# A nanobody against a Bhargavaea phage protein, change by change

Let's begin with a leucine. It sits on a helix among charged and polar neighbors, an oily spot on our target, a phage protein from Bhargavaea. The binder is a nanobody of 112 residues.

Here is the target, which may be one domain of the protein: MNDDVLKKSETNETTYLGESRERIRRKLELLLETIPEGIEKAESGDTEYTAAYLSAIEKIIIAILEEEAIAFERLVTRQE

And here is the starting nanobody: EVQLVESGGGLVQAGGSLRLSCVASGIIPNPALLAWYRQPPGNERDWVATILVSVTYYADSVKGRFTVSRDNAKNTLYLQMNSLEPEDTATYYCWDLLRDIWGQGTLVTVSS

The two are predicted to dock like this:
């Protein structure tokens, strides 16, 4: 394989993986900002808010897990 | 394709107010997961405010001065900015958390 083609391919994957980590970090940091309010609402018995908040958390976690699965697949496909 | 378009930026004097809009094109099945970020000139992009479902969250630096709201019928997220200071000068971006999509940004310049 041509060295230029190999280097370009490796650079594209490294850029994708770096951007993927940043997207995950951003989602996690946002979740952290919301946790104190989530606790307060649960303690006050606001069941409607708590249910909606847990649903939002679930969606965010699913998005993170999907991001990780795509990143893993790229690594495995590249090695083969 | 889903796009986010910010508007409402401009030049304002310190102490003034601006209202930014972020209009989402396409279908957004869960409109509750949008955020505002800003990038001051020569600096990194910083979080400003978020609405999750029905609750709003703010960075300490804007708390009490900025208010985020949403109009689901218009697929629009708003940022009301009051008591603006020169330190609020930045390009303001809307971010869709689930799709990881950014708008093009709208410039806010606050003069002293």
């Amino acid at each position: 394989m041509n060295d230029d083609v190999l280097k370009k391919s490796e650079t594209n994957e490294t850029t994708y993986l770096g951007e993927s980590r940043e997207r995950i970090r951003r989602k996690l940091e946002l979740l952290l900002e919301t946790i104190p309010e989530g606790i307060e609402k649960a303690e006050s018995g606001d069941t409607e808010y708590t249910a909606a908040y847990l649903s939002a958390i679930e969606k965010i976690i699913i998005a993170i897990l999907e991001e990780e699965a795509i990143a893993f697949e790229r690594l495995v496909t590249r090695q083969e | 394709e889903v796009q986010l378009v910010e508007s409402g930026g401009g030049l304002v004097q310190a102490g003034g107010s601006l209202r930014l809009s972020c209009v989402a094109s396409g279908i957004i099945p869960n409109p509750a997961l949008l955020a505002w970020y800003r990038q001051p000139p020569g600096n990194e992009r910083d979080w400003v405010a978020t609405i999750l479902v029905s609750v709003t969250y703010y960075a300490d630096s804007v708390k009490g001065r900025f208010t985020v709201s949403r109009d689901n019928a218009k697929n629009t997220l708003y940022l009301q900015m009051n008591s603006l200071e020169p330190e609020d000068t930045a390009t303001y971006y809307c971010w869709d958390l689930l799709r990881d999509i950014w708008g093009q940004g709208t410039l806010v310049t606050v003069s002293s």

Every structure and binding effect you will meet is computed, not measured. Numbering runs sequentially along each chain, with no antibody scheme, and a "position" always belongs to the binder.

Our leucine is the target's L30. The helical site also holds the basic R23, R26, K27 and K59, the small A52 and A56, the bulkier I60, and the tyrosines Y49 and Y53. A script chooses the changes and applies them to the best sequence so far, which I'll call the working design.

## V to F at position 55

This CDR2 valine rests against the target's E37 and Y49. One would expect the phenylalanine variant to bind more weakly than the working design, though with some doubt. It finds no reliable placement on the target. A rigid ring may be too bulky here, and we keep the valine.

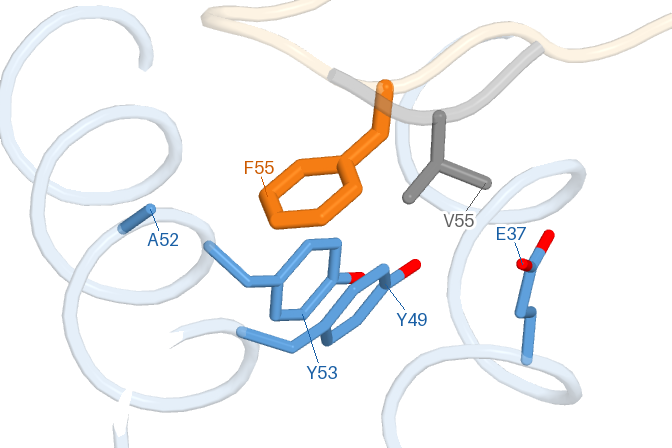
V to F at position 55 near the target's E37, Y49, A52 and Y53, with the old side chain gray, the new one orange and target residues blue. Here and below, any dashes link polar atoms that lie close in one sampled model; the discussion ignores those that don't recur across predictions.

## S to R at position 54, L to F at 97, L to N at 98

The serine grazes the target's Y49. In CDR3, the first leucine meets the target's K27, L30 and I60, and the second meets K59. Next to the working design, this variant is predicted to bind worse. Its docking is uncertain, so we can't separate the effects of added charge, added bulk and a lost leucine. None is kept.

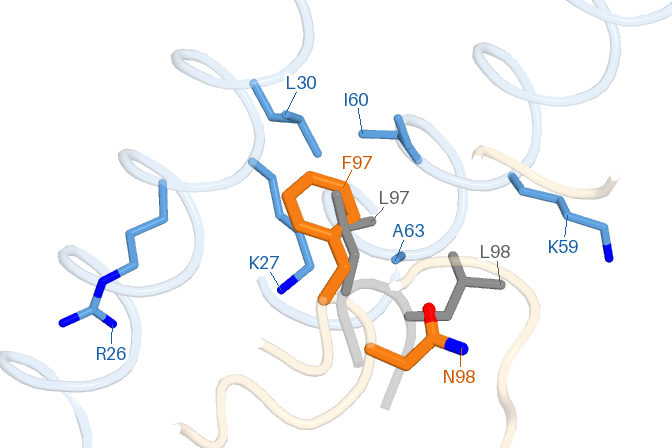
L to F at position 97 and L to N at 98, with the target's K27, L30, K59 and I60.

## L to Y at position 33

This CDR1 leucine leans on the target's I60. With tyrosine, predicted binding goes down. No dependable complex emerges, so contacts can't tell us why. The leucine stays in the working design.

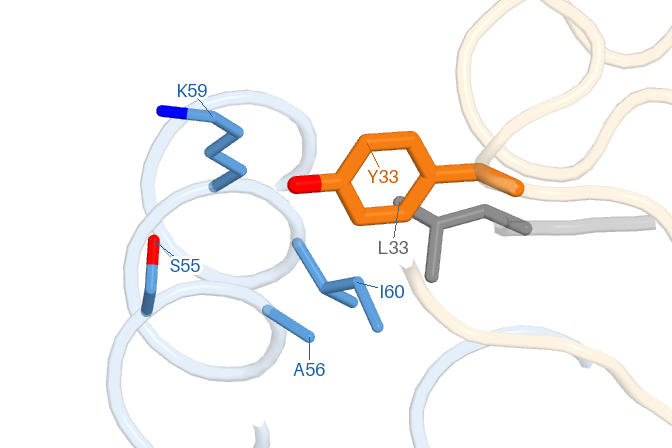
L to Y at position 33, beside the target's A56, K59 and I60.

## N to E at position 30, L to Y at 33, Y to F at 57

The asparagine touches the target's K59, and the leucine I60. The CDR2 tyrosine lies against the target's T34 and E37 and hydrogen-bonds to Y49. Applied together, these changes strongly favor predicted binding, and all three enter the working design.

The glutamate has no lasting partner. The binder's Y33 spans the target's A56, K59 and I60, while its F57 gives up the hydrogen bond and meets the target's T34, E37, Y49 and Y53. The binder's L52 shifts from the target's T34 to A56 and I60, and its W95 reaches L30. Its Y37 leaves the target's R26, and its D100 loses the salt bridge to K27.

Notice that the same tyrosine lost on its own. Perhaps removing the hydroxyl at position 57 lets the binder settle where that tyrosine fits, but no single change can claim the gain.

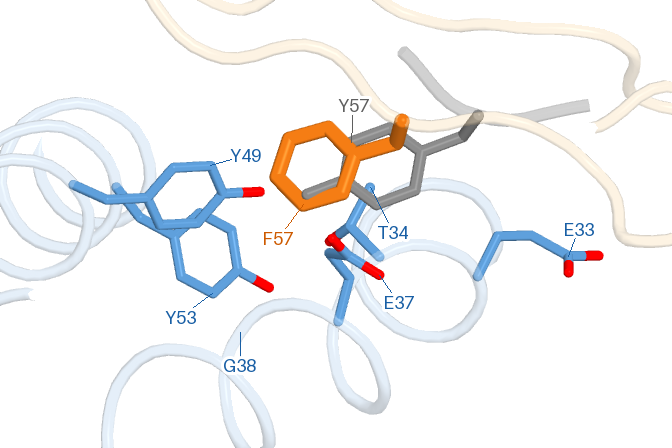
Y to F at position 57, among the target's T34, E37, Y49 and Y53.

## V to L at position 55

The valine now touches just Y49 on the target. One would expect the leucine variant to bind more tightly than the working design, and we carry it forward. Leucine reaches the target's Y49, A52 and Y53, although the binder's L52 lets go of Y53 and its F57 of Y49. It seems to add nonpolar reach with a flexibility that phenylalanine lacks.

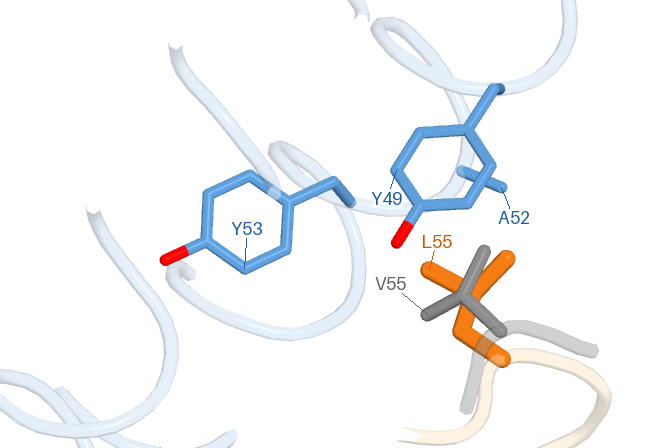
V to L at position 55, with the target's Y49, A52 and Y53.

## Y to V at position 33, L to F at 52, D to S at 100

The tyrosine covers the target's A56, K59 and I60, and the leucine shares A56 and I60. The aspartate touches the target's R23 and forms a salt bridge with R26. Next to the working design, this variant is predicted to bind far worse, and we drop it.

Valine only brushes the target's L30. Phenylalanine keeps the leucine's partners and adds L30, while serine touches R23 and hydrogen-bonds to K27. Losing the tyrosine's broad cover is a plausible cause, though not an isolated one.

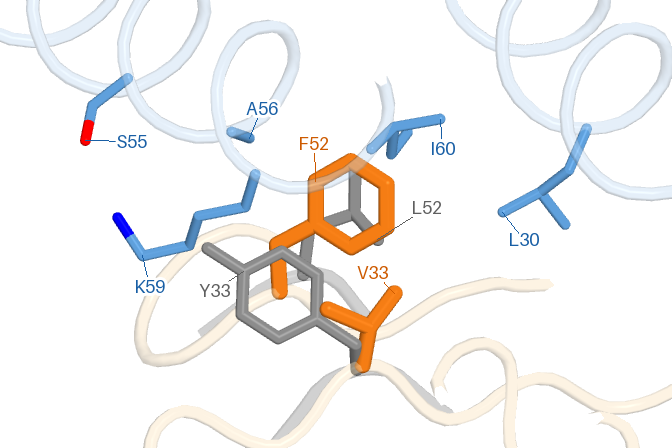
L to F at position 52 and Y to V at 33, near the target's L30, A56, K59 and I60.

## Y to T at position 33, F to G at 57, D to N at 100

The tyrosine lies over the target's A56, K59 and I60, the phenylalanine over T34, E37 and Y53, and the aspartate by R23 and R26. Predicted binding falls steeply, so nothing is kept. The variant has no trustworthy placement. Removing both rings presumably strips away too much contact surface, and we learn little about asparagine.

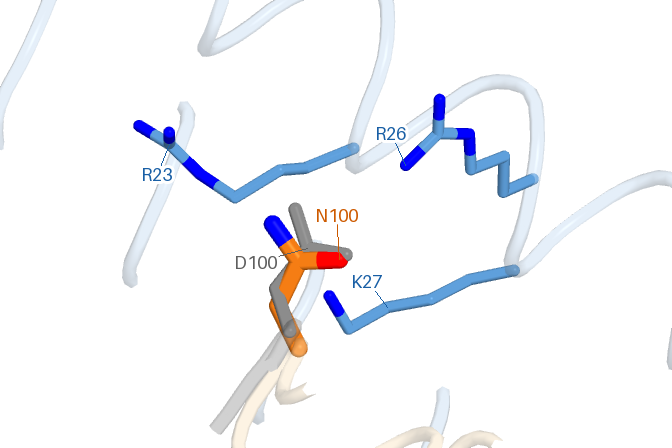
D to N at position 100, beside the target's R23, R26 and K27.

## T to V at position 56, F to W at 57, L to R at 97

The threonine skims the target's Y49, the phenylalanine meets T34, E37 and Y53, and the leucine sits on L30 and I60. Applied to the working design, these changes strongly disfavor predicted binding and are discarded. The docking is unresolved. I suspect the arginine, which would bring charge to an oily patch ringed by basic residues, but the others may contribute.

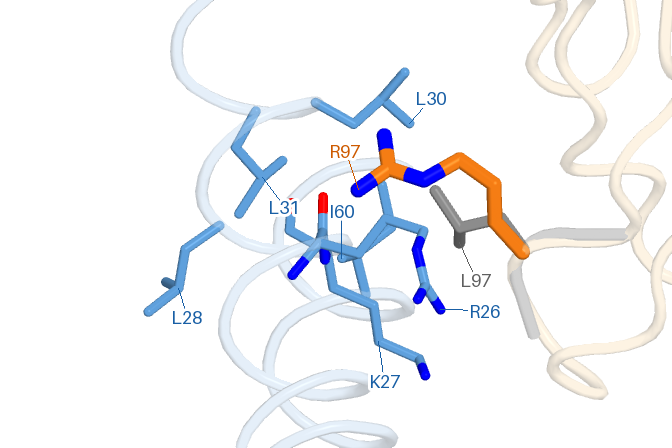
L to R at position 97, with the variant laid onto the earlier design's pose near the target's R26, K27, L30 and I60.

## Y to F at position 33, L to I at 55, T to Q at 56

The tyrosine contacts the target's A56, K59 and I60, the leucine Y49, A52 and Y53, and the threonine just the edge of Y49. One would expect this variant to bind more weakly than the working design, which stands.

Phenylalanine and isoleucine keep their predecessors' partners, glutamine grazes the target's E37, and the binder's L98 loses the target's K59. Such similar contacts don't really explain the decline.

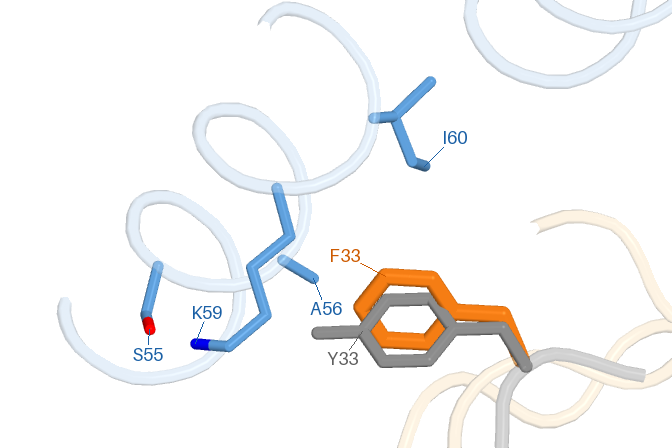
Y to F at position 33, with the target's A56, K59 and I60.

## L to E at position 98

This leucine lies along the target's K59. Next to the working design, the glutamate variant is predicted to bind far worse, and leucine stays. Yet glutamate does form a salt bridge with that lysine. Remember that lysine has a long hydrocarbon stem. Covering it is apparently worth more here than an ion pair that must compete with water.

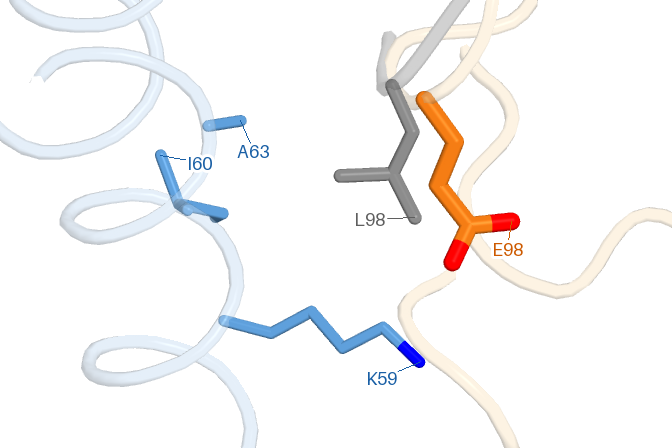
L to E at position 98, near the target's K59, I60 and A63.

## D to S at position 100

The aspartate touches the target's R23 and pairs with R26. With serine, predicted binding stays about where it is, and the working design is unchanged.

Serine keeps R23 and hydrogen-bonds to the target's K27. The binder's Y37 regains the target's R26, while its W47 loses L30. The salt bridge seems replaceable, so serine is an unlikely culprit in the earlier loss that included it.

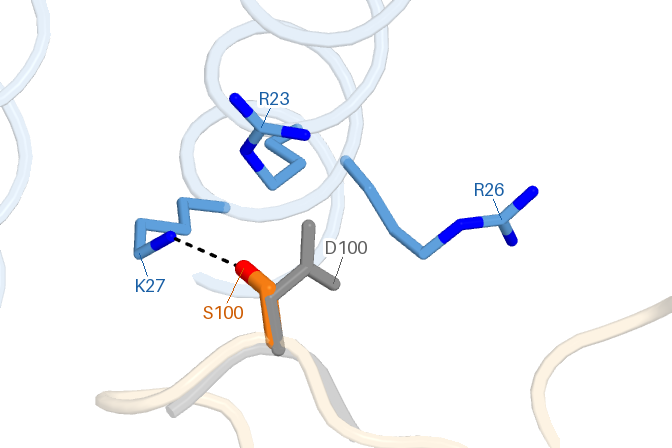
D to S at position 100, with the target's R23, R26 and K27.

## L to V at position 52

The leucine nestles against the target's A56 and I60. Applied to the working design, valine strongly disfavors predicted binding, so we leave it behind. No convincing complex forms. Valine is a carbon shorter and branches near the backbone, so it may fall short of this patch.

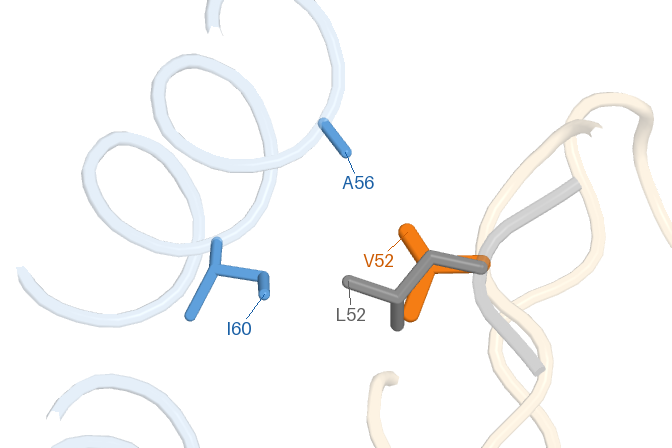
L to V at position 52, facing the target's A56 and I60.

## Y to T at position 33, T to F at 50, L to V at 97

The tyrosine spans the target's A56, K59 and I60, the threonine touches L30, and the leucine L30 and I60. One would expect this variant to bind much more weakly than the working design, and it is set aside.

The new threonine makes no stable contact. Phenylalanine meets the target's L30 and T34, and valine keeps L30 and I60. The binder's L52 loses the target's I60, and its W95 loses L30. The missing tyrosine, or crowding at position 50, could be loosening the center.

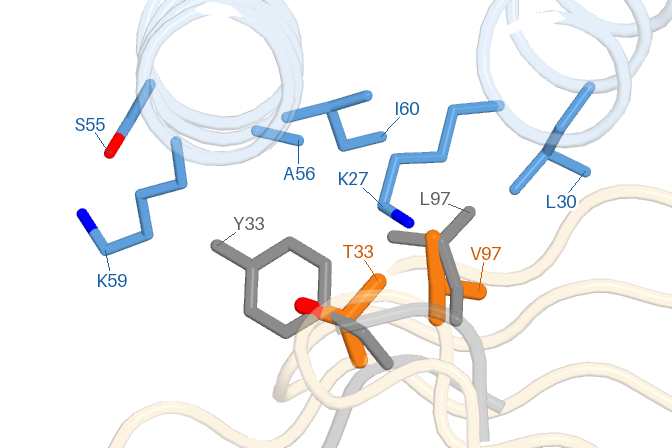
L to V at position 97 and Y to T at 33, with the target's L30, A56, K59 and I60.

## L to V at position 97, R to N at 99, D to S at 100

The leucine rests on the target's L30 and I60, the arginine has no regular partner, and the aspartate sits by R23 and R26. Next to the working design, this variant is predicted to bind better, and all three changes go forward.

Valine holds the same partners, asparagine stays free, and serine touches the target's R23 and hydrogen-bonds to K27. Serine alone was neutral, which points to the other changes or the combination. Valine may fit more snugly, or removing arginine may ease repulsion from this basic surface. The contacts don't decide it.

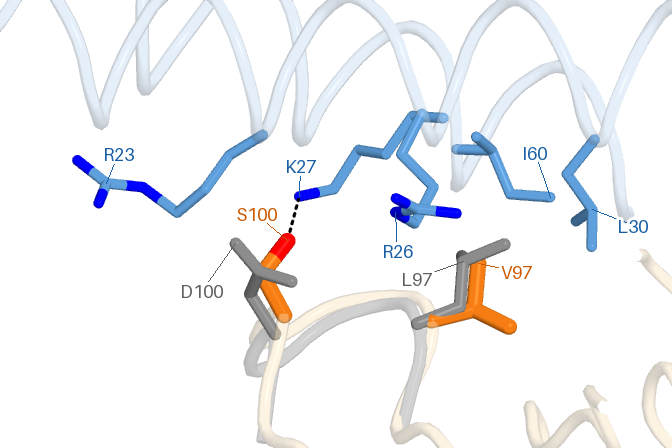
L to V at position 97 and D to S at 100, near the target's R23, K27, L30 and I60.

## T to V at position 50, F to Q at 57, L to D at 98

The threonine touches the target's L30, the phenylalanine T34, E37 and Y53, and the leucine now both K59 and I60. Predicted binding drops sharply, and we keep none of this.

Valine stays on the target's L30. Glutamine hydrogen-bonds to Y49 and the backbone of T34 but misses Y53, and aspartate forms a salt bridge with K59. The binder's L52 loses the target's I60. New polar bonds again seem poor payment for lost nonpolar contact.

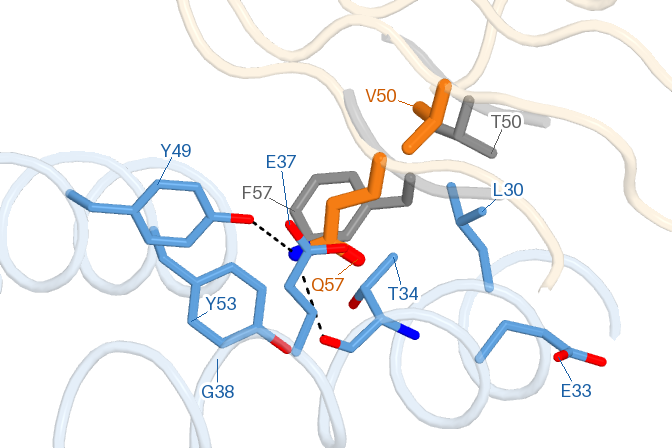
F to Q at position 57 and T to V at 50, among the target's L30, T34, E37, Y49 and Y53.

## L to V at position 52, with the revised CDR3

The leucine still meets the target's A56 and I60. Applied to the present working design, valine strongly disfavors predicted binding and is dropped. This time we can see it touching A56 but missing I60, which supports the idea that it is too short.

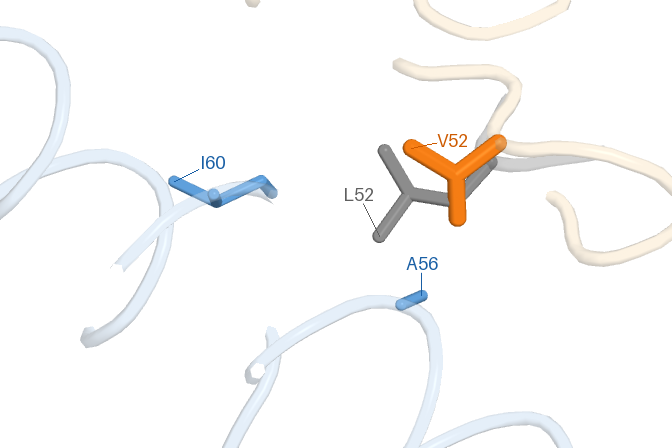
L to V at position 52, beside the target's A56 and I60.

## E to N at position 30

The glutamate has no consistent partner on the target. One would expect the variant with asparagine restored to bind about as tightly as the working design, which keeps its glutamate. Asparagine finds no partner either. That suggests the earlier large gain owed more to positions 33 and 57.

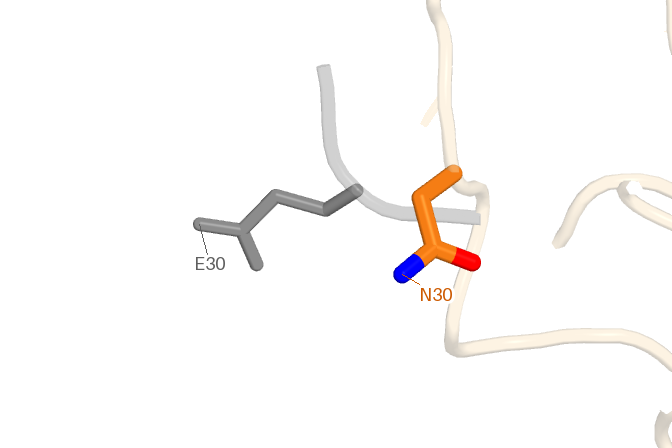
E to N at position 30, with the old binder laid onto the new pose and no target residue close enough to be drawn.

## W to Q at position 95

This CDR3 tryptophan lies across the target's R26, K27 and L30. Next to the working design, the glutamine variant is predicted to bind far worse, so tryptophan remains. The variant can't be placed with any certainty. A broad ring can cover both a leucine and the stems of basic residues, and glutamine probably can't.

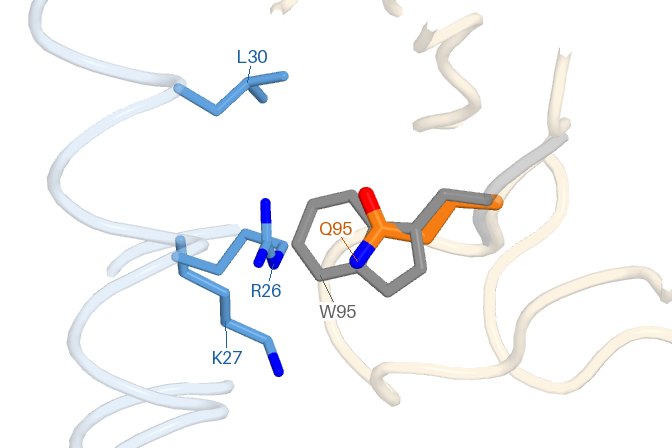
W to Q at position 95, with the variant laid onto the earlier design's pose by the target's R26, K27 and L30.

## Y to I at position 33, T to K at 50, T to D at 56

The tyrosine covers the target's A56, K59 and I60, the first threonine touches L30, and the second grazes Y49. Predicted binding goes down a long way, and the working design stands. The docking is unreliable. Losing the ring and putting a charge beside the target's L30 are both plausible causes.

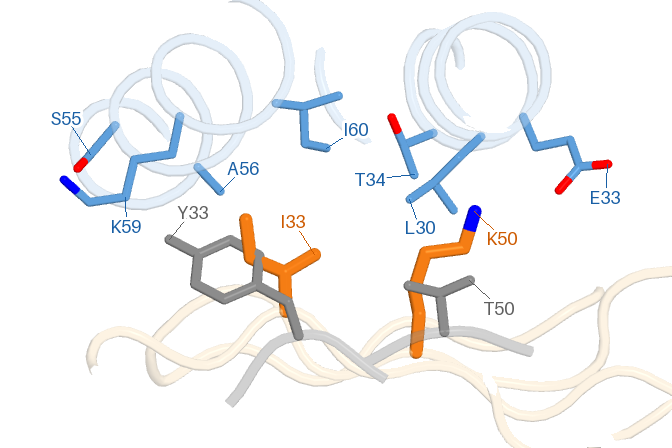
Y to I at position 33 and T to K at 50, near the target's L30, A56, K59 and I60.

## What this target wants

The best design overall carries N to E at position 30, L to Y at 33, V to L at 55, Y to F at 57, L to V at 97, R to N at 99 and D to S at 100. Its interface is modelled with confidence, and it is predicted to bind far better than the start.

Here is its sequence: EVQLVESGGGLVQAGGSLRLSCVASGIIPEPAYLAWYRQPPGNERDWVATILVSLTFYADSVKGRFTVSRDNAKNTLYLQMNSLEPEDTATYYCWDVLNSIWGQGTLVTVSS

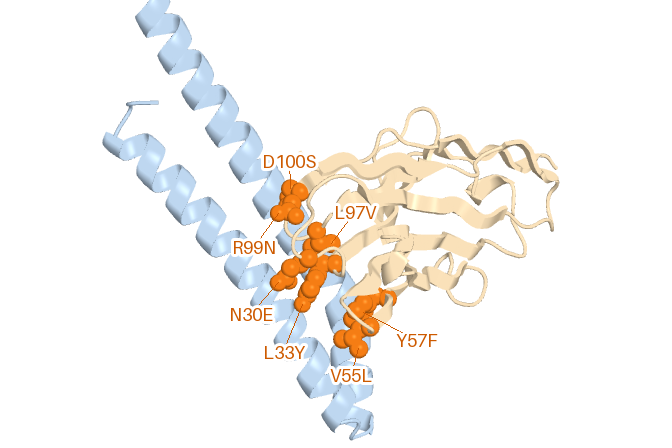
The whole final complex, with the target pale blue, the binder pale orange and the side chains that differ from the start as orange spheres.

The predictions favor nonpolar cover over the target's L30 and I60 and the stems of the nearby basic residues. Changed singly, tryptophan at position 95 and leucine at 52 and 98 all prove costly to replace. Position 97 accepts leucine or valine, and threonine at 50 adds contact with the target's L30.

They also favor tyrosine at position 33, over the target's A56, K59 and I60, but only in company, most likely that of phenylalanine at 57. That phenylalanine and leucine at 55 cover the end of the site around the target's Y49 and Y53. Position 100 takes aspartate or serine, and position 30 glutamate or asparagine.

The predictions argue against shortening position 52, making 95 polar or putting an acid at 98. Less firmly, they warn against a ring at 55, smaller side chains at 33 or 57, and positive charge at 50 or 97. For all the charge on this surface, they favor close nonpolar fit over an extra salt bridge.